# Fitting a minibinder to a Collinsella toxin

A phenylalanine sits beside a tryptophan on a helix of the target, a toxin from Collinsella (possibly just one domain of it). Around it, strands and loops offer a mix of aromatic, polar and charged groups.

Target sequence: MDVEIHPNAKKHLTEKQVLGAWFAVTECIRRESEDEPPRWLAIGWLPDGQSVELVAVELIRGWLIIHALSPVQKKFWQEIERARQRGR

Starting minibinder, 94 residues: ALLVRVTTPSGERELFLPMHLMMRDENGELRYFPLPPGFYQPIEEAYNPAAVEAARESYRSYSPEERRRIVRFVRENLRADFGPDAEIEILNDQ

Backbone model:
């Protein structure tokens, strides 16, 4: 399984931090939008307990991470929570 | 992420499964990405209380049917790594 990281996802976090957070994802949902390709929103975690918001695009053999930011912003949390409520 | 206890004849381990992604596709079906062999961390070595609590909270959000599907899939994948006699217990709801 391949995970590629877009340069924009490495502006403030190292590649190791982004990969670490992606492999510690506890929430992942498909964004409700008409974007092509579809965006997937995820919450991951750094070893020190800091949260990371992640946006990824599914590739044929893996993922391209196009956004990563720590800590998770309030609007990102709210979007995740709304999507969870709609799935119930 | 899942918190699991794996029991084999050689012993018992409590693991954090950091590559476990649970996503809904366009048909509402859950997808897993299986863990690569050796990508298990003892919970105390992966020590991140926020991630552990987030894993428990996420698991609470699933329906009973969804939980049964998750457990079945995880058991099948972990037995491939630890052997067919491995006993797998999900710890997220404890």
């Amino acid at each position: 399984m391949d995970v590629e990281i877009h340069p924009n996802a490495k502006k403030h976090l190292t590649e190791k931090q982004v990969l670490g957070a992606w492999f510690a994802v506890t929430e992942c949902i498909r964004r409700e939008s008409e974007d092509e390709p579809p965006r997937w929103l995820a919450i991951g975690w750094l070893p020190d307990g800091q949260s990371v918001e992640l946006v990824a695009v599914e590739l044929i053999r893996g993922w391209l991470i196009i956004h990563a930011l720590s800590p998770v912003q309030k609007k990102f949390w709210q979007e995740i929570e709304r999507a969870r409520q709609r799935g119930r | 992420a899942l918190l699991v206890r794996v029991t084999t004849p050689s012993g018992e381990r409590e693991l954090f499964l950091p590559m476990h992604l649970m996503m809904r596709d366009e048909n509402g079906e859950l997808r897993y990405f299986p863990l690569p062999p050796g990508f298990y961390q003892p919970i105390e070595e992966a020590y991140n209380p926020a991630a552990v609590e987030a894993a428990r909270e996420s698991y609470r959000s699933y329906s009973p049917e969804e939980r049964r599907r998750i457990v079945r899939f995880v058991r099948e994948n972990l037995r491939a790594d630890f052997g067919p006699d491995a006993e797998i217990e999900i710890l997220n709801d404890q």

All structures and binding effects here are computed, not measured, and may be mistaken. Each step makes replacements in the working design, the best binder so far, and is judged against it. Contacts are always described from binder residue to target residue.

## 1. M19V

Is M19V, at a loop methionine with no steady target contact, likely to hurt the interaction?

Yes, it is predicted to hurt, and M19 stays. The variant cannot be placed reliably on the target, so contacts offer no explanation. A short, branched side chain may suit this loop poorly.

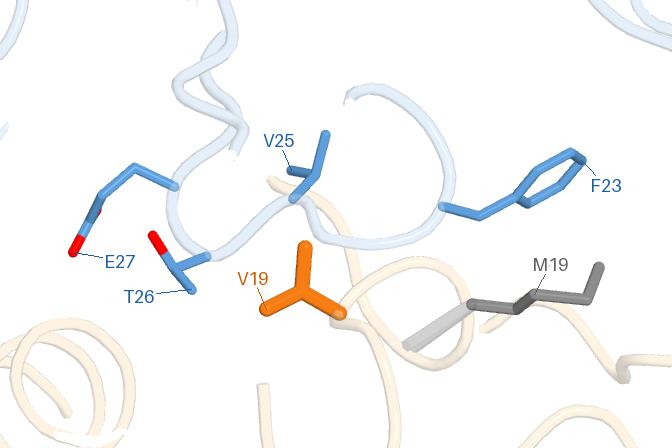
M19V laid onto the earlier pose, with the old side chain gray, the new one orange and target F23, V25, T26 and E27 blue. In every panel, a dashed line is a polar contact in that particular model; the discussion ignores those that don't recur across predictions.

## 2. F39D/N48G

Helical F39 has no steady partner, while loop residue N48 hydrogen-bonds to the backbone of target L46. Is F39D/N48G expected to enhance or reduce affinity?

It is expected to enhance it, and both replacements are kept. D39 grazes target M1 and F23, and G48 loses the hydrogen bond. Removing an unused aromatic ring or freeing the loop might help, but the effects cannot be separated.

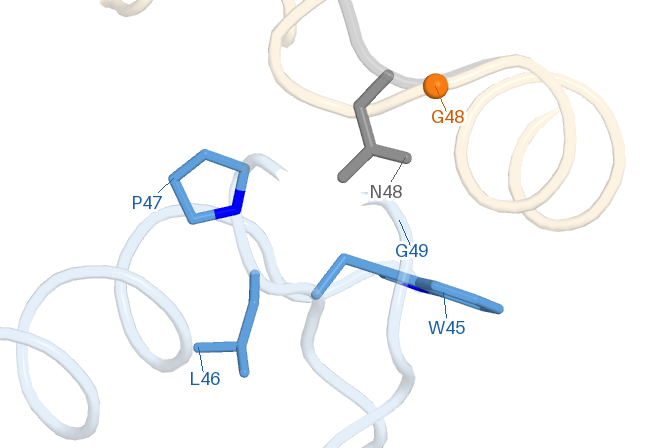
N48G beside target W45, L46, P47 and G49.

## 3. P36L

Loop residue P36 rests against target M1. Would P36L help or hurt?

Neither, really, in the prediction, so proline stays. Leucine also touches M1, suggesting that either nonpolar side chain serves.

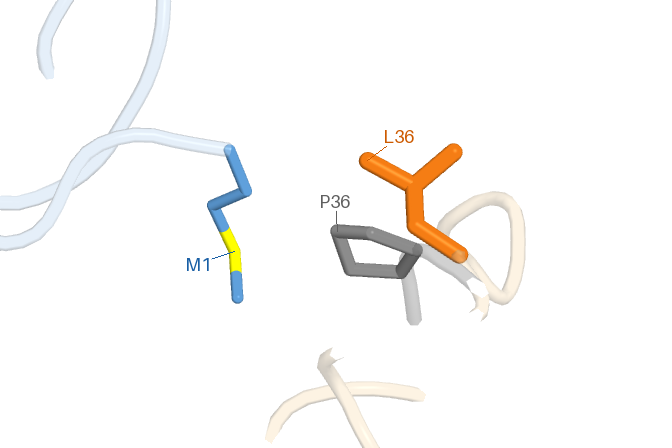
P36L beside target M1.

## 4. M23Y/A46N

Strand residue M23 lies against target C28, W40 and W63, and helical A46 brushes P47. Does M23Y/A46N strengthen binding?

No, predicted binding stays about the same, and neither is kept. Tyrosine trades target W63 for R30, N46 has no steady partner, and binder R31 loses its salt bridge to E58. The ring seems to shift contacts without improving them.

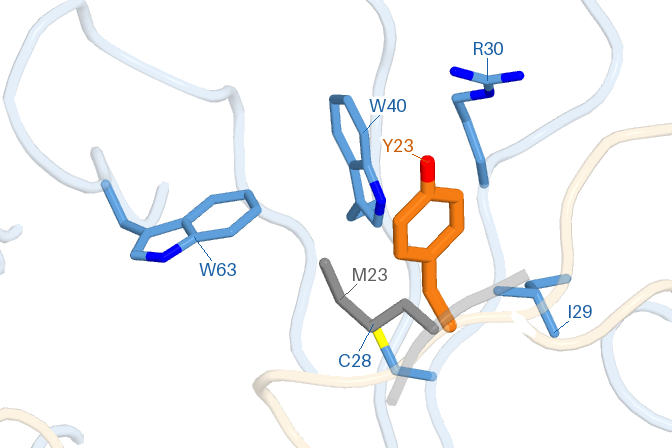
M23Y among target C28, R30, W40 and W63.

## 5. A1G/P18L

In the binder's loops, A1 touches target T26 and shares a backbone hydrogen bond with it, while P18 meets F23. Is A1G/P18L likely to hurt?

Yes, modelled binding weakens, and the pair is dropped. No reliable pose emerges. Both replacements add backbone freedom, which might unsettle these contacts.

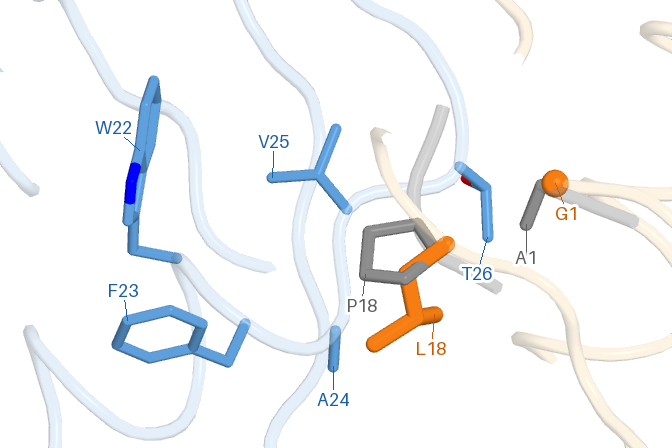
P18L and A1G near target F23, A24 and T26.

## 6. R24A/L35I/D39L

Strand residue R24 only skims target C28, I29, R30, W40 and G87. Loop residue L35 has no steady partner, and D39 grazes M1 and F23. Should R24A/L35I/D39L raise or lower affinity?

It is expected to do neither, so the working design stands. A24 brushes target W40, while I35 and L39 make no lasting contact. Such faint contacts probably leave little to lose.

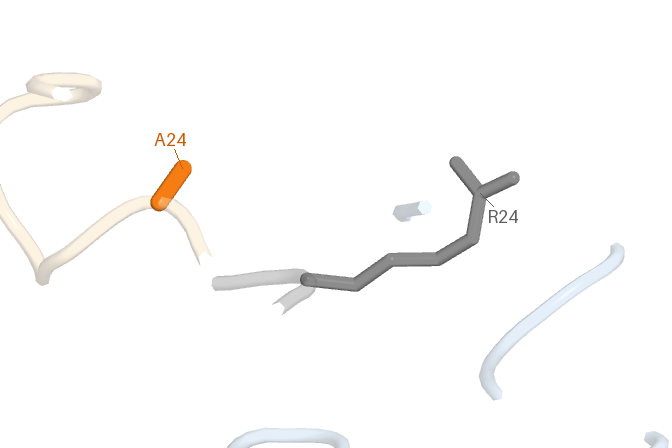
R24A, with the old binder laid onto the new pose and no target residue close enough to draw.

## 7. S61Y

Would S61Y, at a helical serine that scarcely reaches target R88, help or hurt?

Neither, by the prediction, and serine stays. Tyrosine leans on target R84, but that packing alone appears to add little.

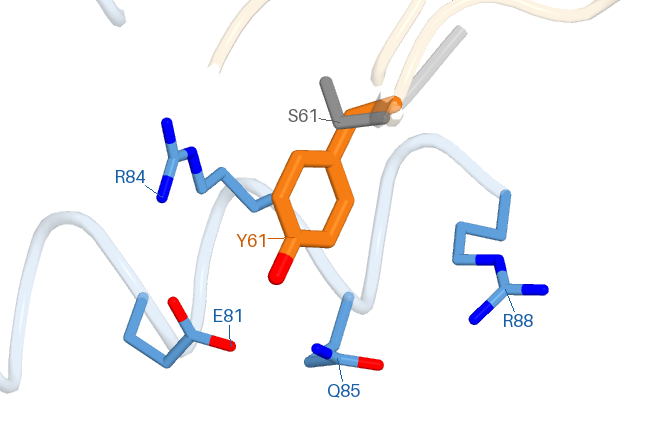
S61Y near target E81, R84, Q85 and R88.

## 8. M19Q

In the working design, M19 now shares a backbone hydrogen bond with target V25 and lies along V25, T26 and E27. Does M19Q strengthen binding?

Yes, predicted binding strengthens, and Q19 is kept. It retains those contacts and reaches target C28. Elsewhere, binder Y47 gains a hydrogen bond to the F23 backbone, while R31 loses its bridge to E58. Glutamine has the reach that valine lacks, and its amide may suit this partly polar stretch better than methionine does.

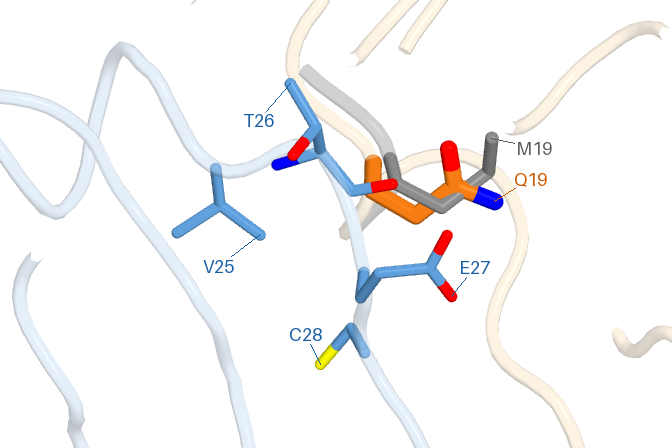
M19Q along target V25, T26, E27 and C28.

## 9. S61R

S61 now has no steady target contact. Is S61R likely to hurt the interaction?

No, it is predicted to help, and it is carried forward. Arginine lies against target R84 and forms a salt bridge with E81, while binder R31 regains E58. Tyrosine also reaches R84, without benefit, so the charge pairing probably matters, outweighing repulsion between the arginines.

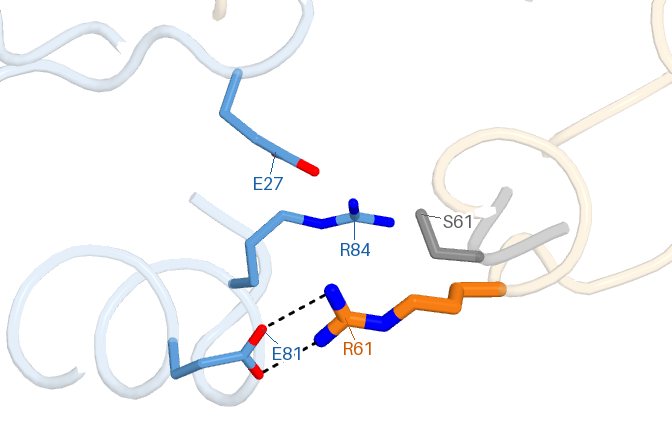
S61R with target E27, E81 and R84.

## 10. H20M/Y47Q/G48S

These are all loop positions. H20 hydrogen-bonds to target W22 and touches V25, Y47 meets F23 and A24 and bonds to the F23 backbone, and G48 grazes P47. Is H20M/Y47Q/G48S expected to enhance or reduce affinity?

It is expected to enhance it, and all are kept. M20 settles against target W22 and F23, Q47 retains A24, and S48 rests on P47. Better packing may outweigh the lost hydrogen bonds, though no single replacement can take the credit.

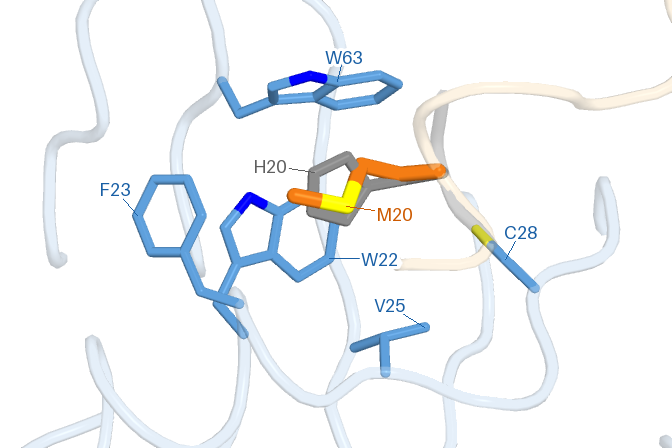
H20M near target W22, F23 and V25.

## 11. M23R/P42L/D81H

M23 contacts target C28, W40 and W63, while helical P42 and D81 have no steady partners. Would M23R/P42L/D81H help or hurt?

It helps in the prediction, and all join the working design. R23 lies against both target tryptophans and takes over the E58 salt bridge from binder R31. L42 and its neighbor I43 now meet target F23, while H81 stays out of contact. Either the arginine's fit or the nonpolar cover over F23 could explain the gain.

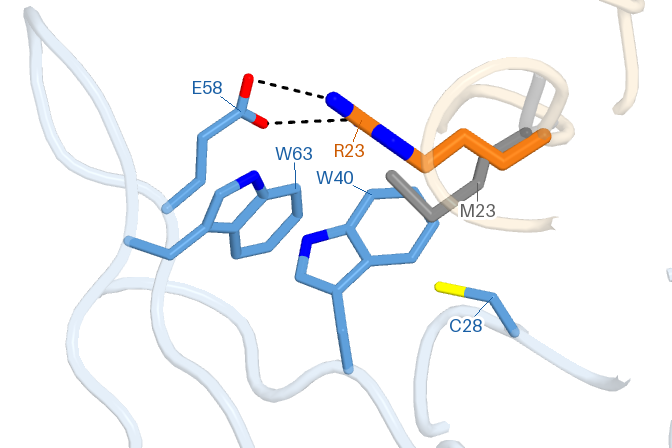
M23R among target C28, W40, E58 and W63.

## 12. F16Y/D39Q/A50I

Strand residue F16 touches target A24 and T26, D39 bonds to the M1 backbone and meets F23, and helical A50 sits against G49. Does F16Y/D39Q/A50I strengthen binding?

No, predicted binding gets far weaker, and none is kept. Y16 bonds to the target's V25 backbone but leaves T26, Q39 leaves F23, and I50 adds W45. Binder A1 also loses T26. Extra bulk may displace a snug interface, though the responsible replacement is unclear.

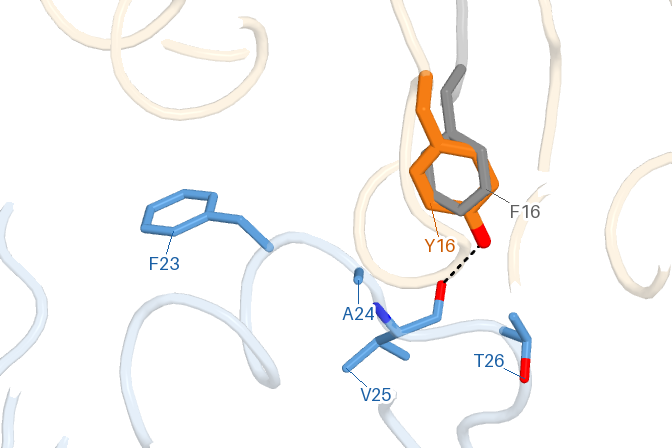
F16Y beside target F23, A24, V25 and T26.

## 13. R24L

R24 now hydrogen-bonds to the backbone of target G87 and rests against R88. Is R24L likely to hurt?

Yes, it is predicted to hurt, so arginine stays. Leucine holds neither contact. Alanine is tolerated in step 6, where R24 only skims the target, so arginine seems to matter once it is engaged.

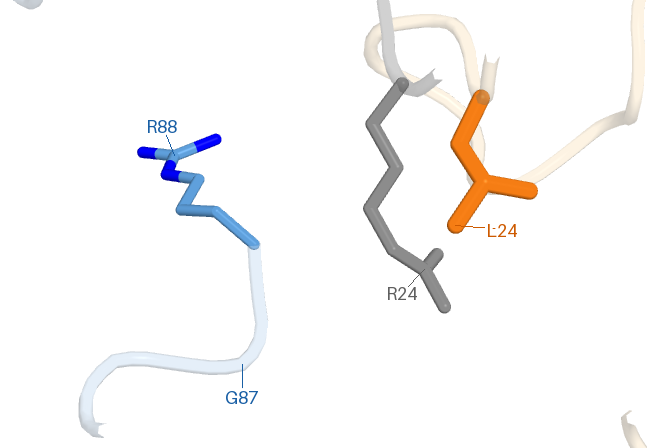
R24L near target G87 and R88.

## 14. S48W/S58R

S48 touches target P47, and helical S58 hydrogen-bonds to E27 and R84. Should S48W/S58R raise or lower affinity?

It is expected to lower it sharply, and both serines stay. There is no dependable pose to inspect, but either large side chain might overcrowd a space that fits serine.

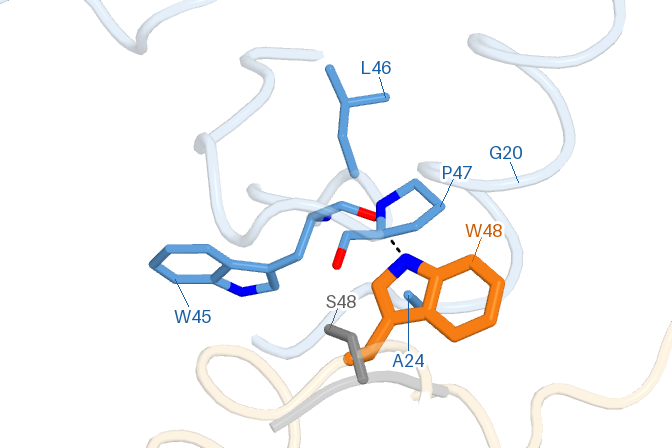
S48W near target A24, W45, L46 and P47.

## 15. M20K

M20 nestles among target M1, W22, F23 and V25. Would M20K help or hurt?

It hurts greatly in the prediction and is dropped. Lysine keeps target W22 and F23 but loses M1 and V25, and hydrogen bonds from binder A1, D39 and S58 are lost. This nonpolar patch probably accommodates a charge poorly.

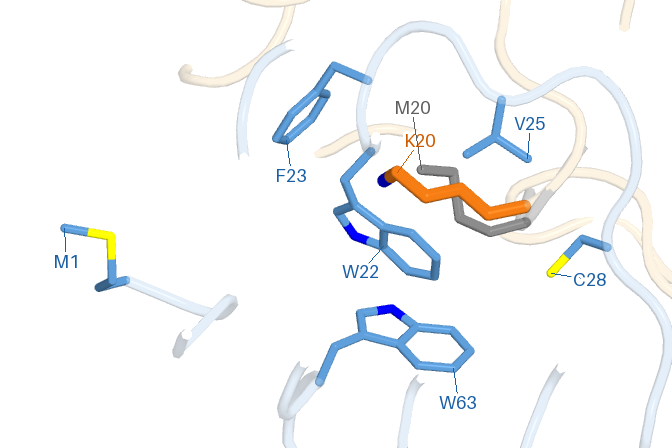
M20K among target M1, W22, F23 and V25.

## 16. S48N

Does S48N, at the serine resting on target P47, strengthen binding?

No, computed binding stays about the same, and serine remains. Asparagine exchanges that contact for a hydrogen bond to the target's W45 backbone, apparently an even trade.

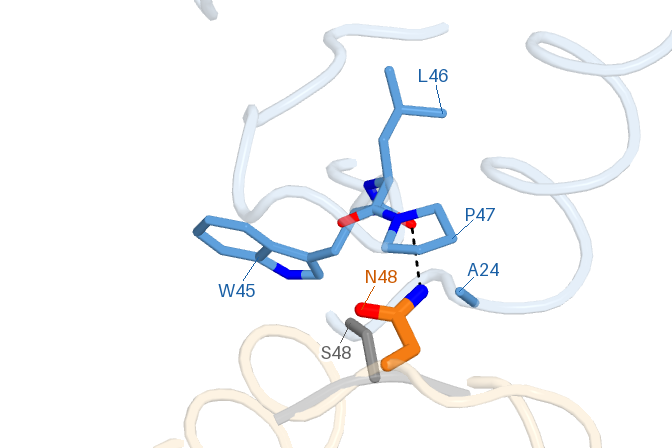
S48N near target A24, W45, L46 and P47.

## 17. M20S/P36S/R61S

M20 contacts target M1, W22, F23 and V25, P36 touches M1, and R61 lies against R84 while bridging to E27 and E81. Is M20S/P36S/R61S likely to hurt?

Yes, predicted binding is far weaker, and none is kept. S20 makes hydrogen bonds to target W22 and W63 but loses M1 and F23, while S36 and S61 lose contact. Lost packing and lost salt bridges probably both contribute.

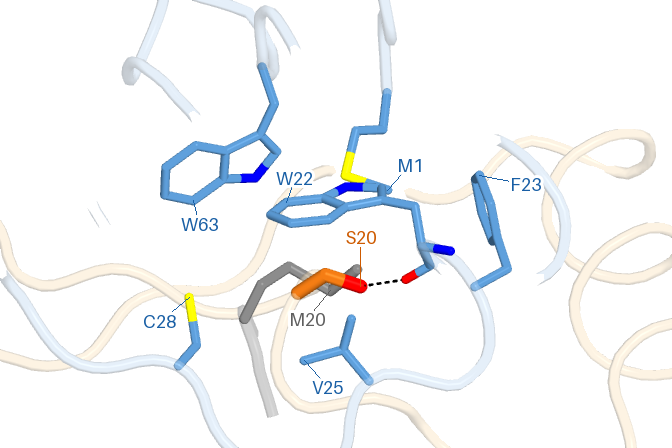
M20S among target M1, W22, F23, V25 and W63.

## What the target wants

The best design comes from step 11 and is predicted to bind far better than the start. It carries M19Q/H20M/M23R/F39D/P42L/Y47Q/N48S/S61R/D81H.

Final sequence: ALLVRVTTPSGERELFLPQMLMRRDENGELRYFPLPPGDYQLIEEAQSPAAVEAARESYRRYSPEERRRIVRFVRENLRAHFGPDAEIEILNDQ

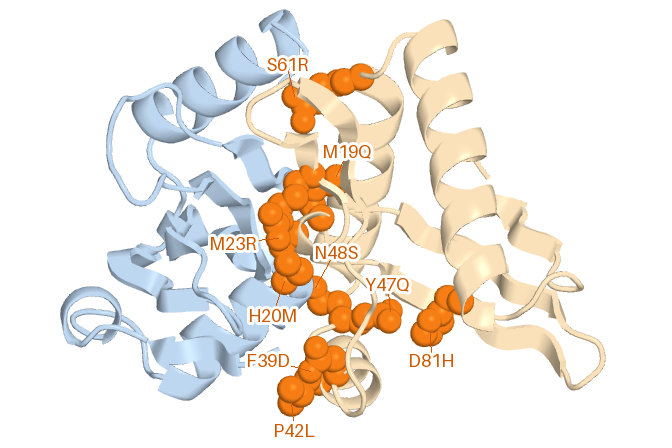
The final complex, with the target pale blue, the binder pale orange and side chains that differ from the start as orange spheres.

The predictions favor nonpolar cover around target F23, supplied by binder P18, M20, L42 and I43. They favor a long, neutral polar side chain at binder position 19, with Q19 and A1 pairing their backbones with target V25 and T26. Arginines suit places where they find partners: R61 with target E27 and E81, R24 with the G87 backbone, and R23 with E58 beside W40 and W63. Single replacements support Q19, M20, R24 and R61, whereas R23 and L42 are supported only as part of a group.

The predictions argue against lysine at binder position 20, valine at 19 and leucine at 24. Grouped replacements also suggest keeping A1 and P18 and being wary of added bulk at 16, 39, 48, 50 and 58, although position 48 accepts asparagine about as well as serine.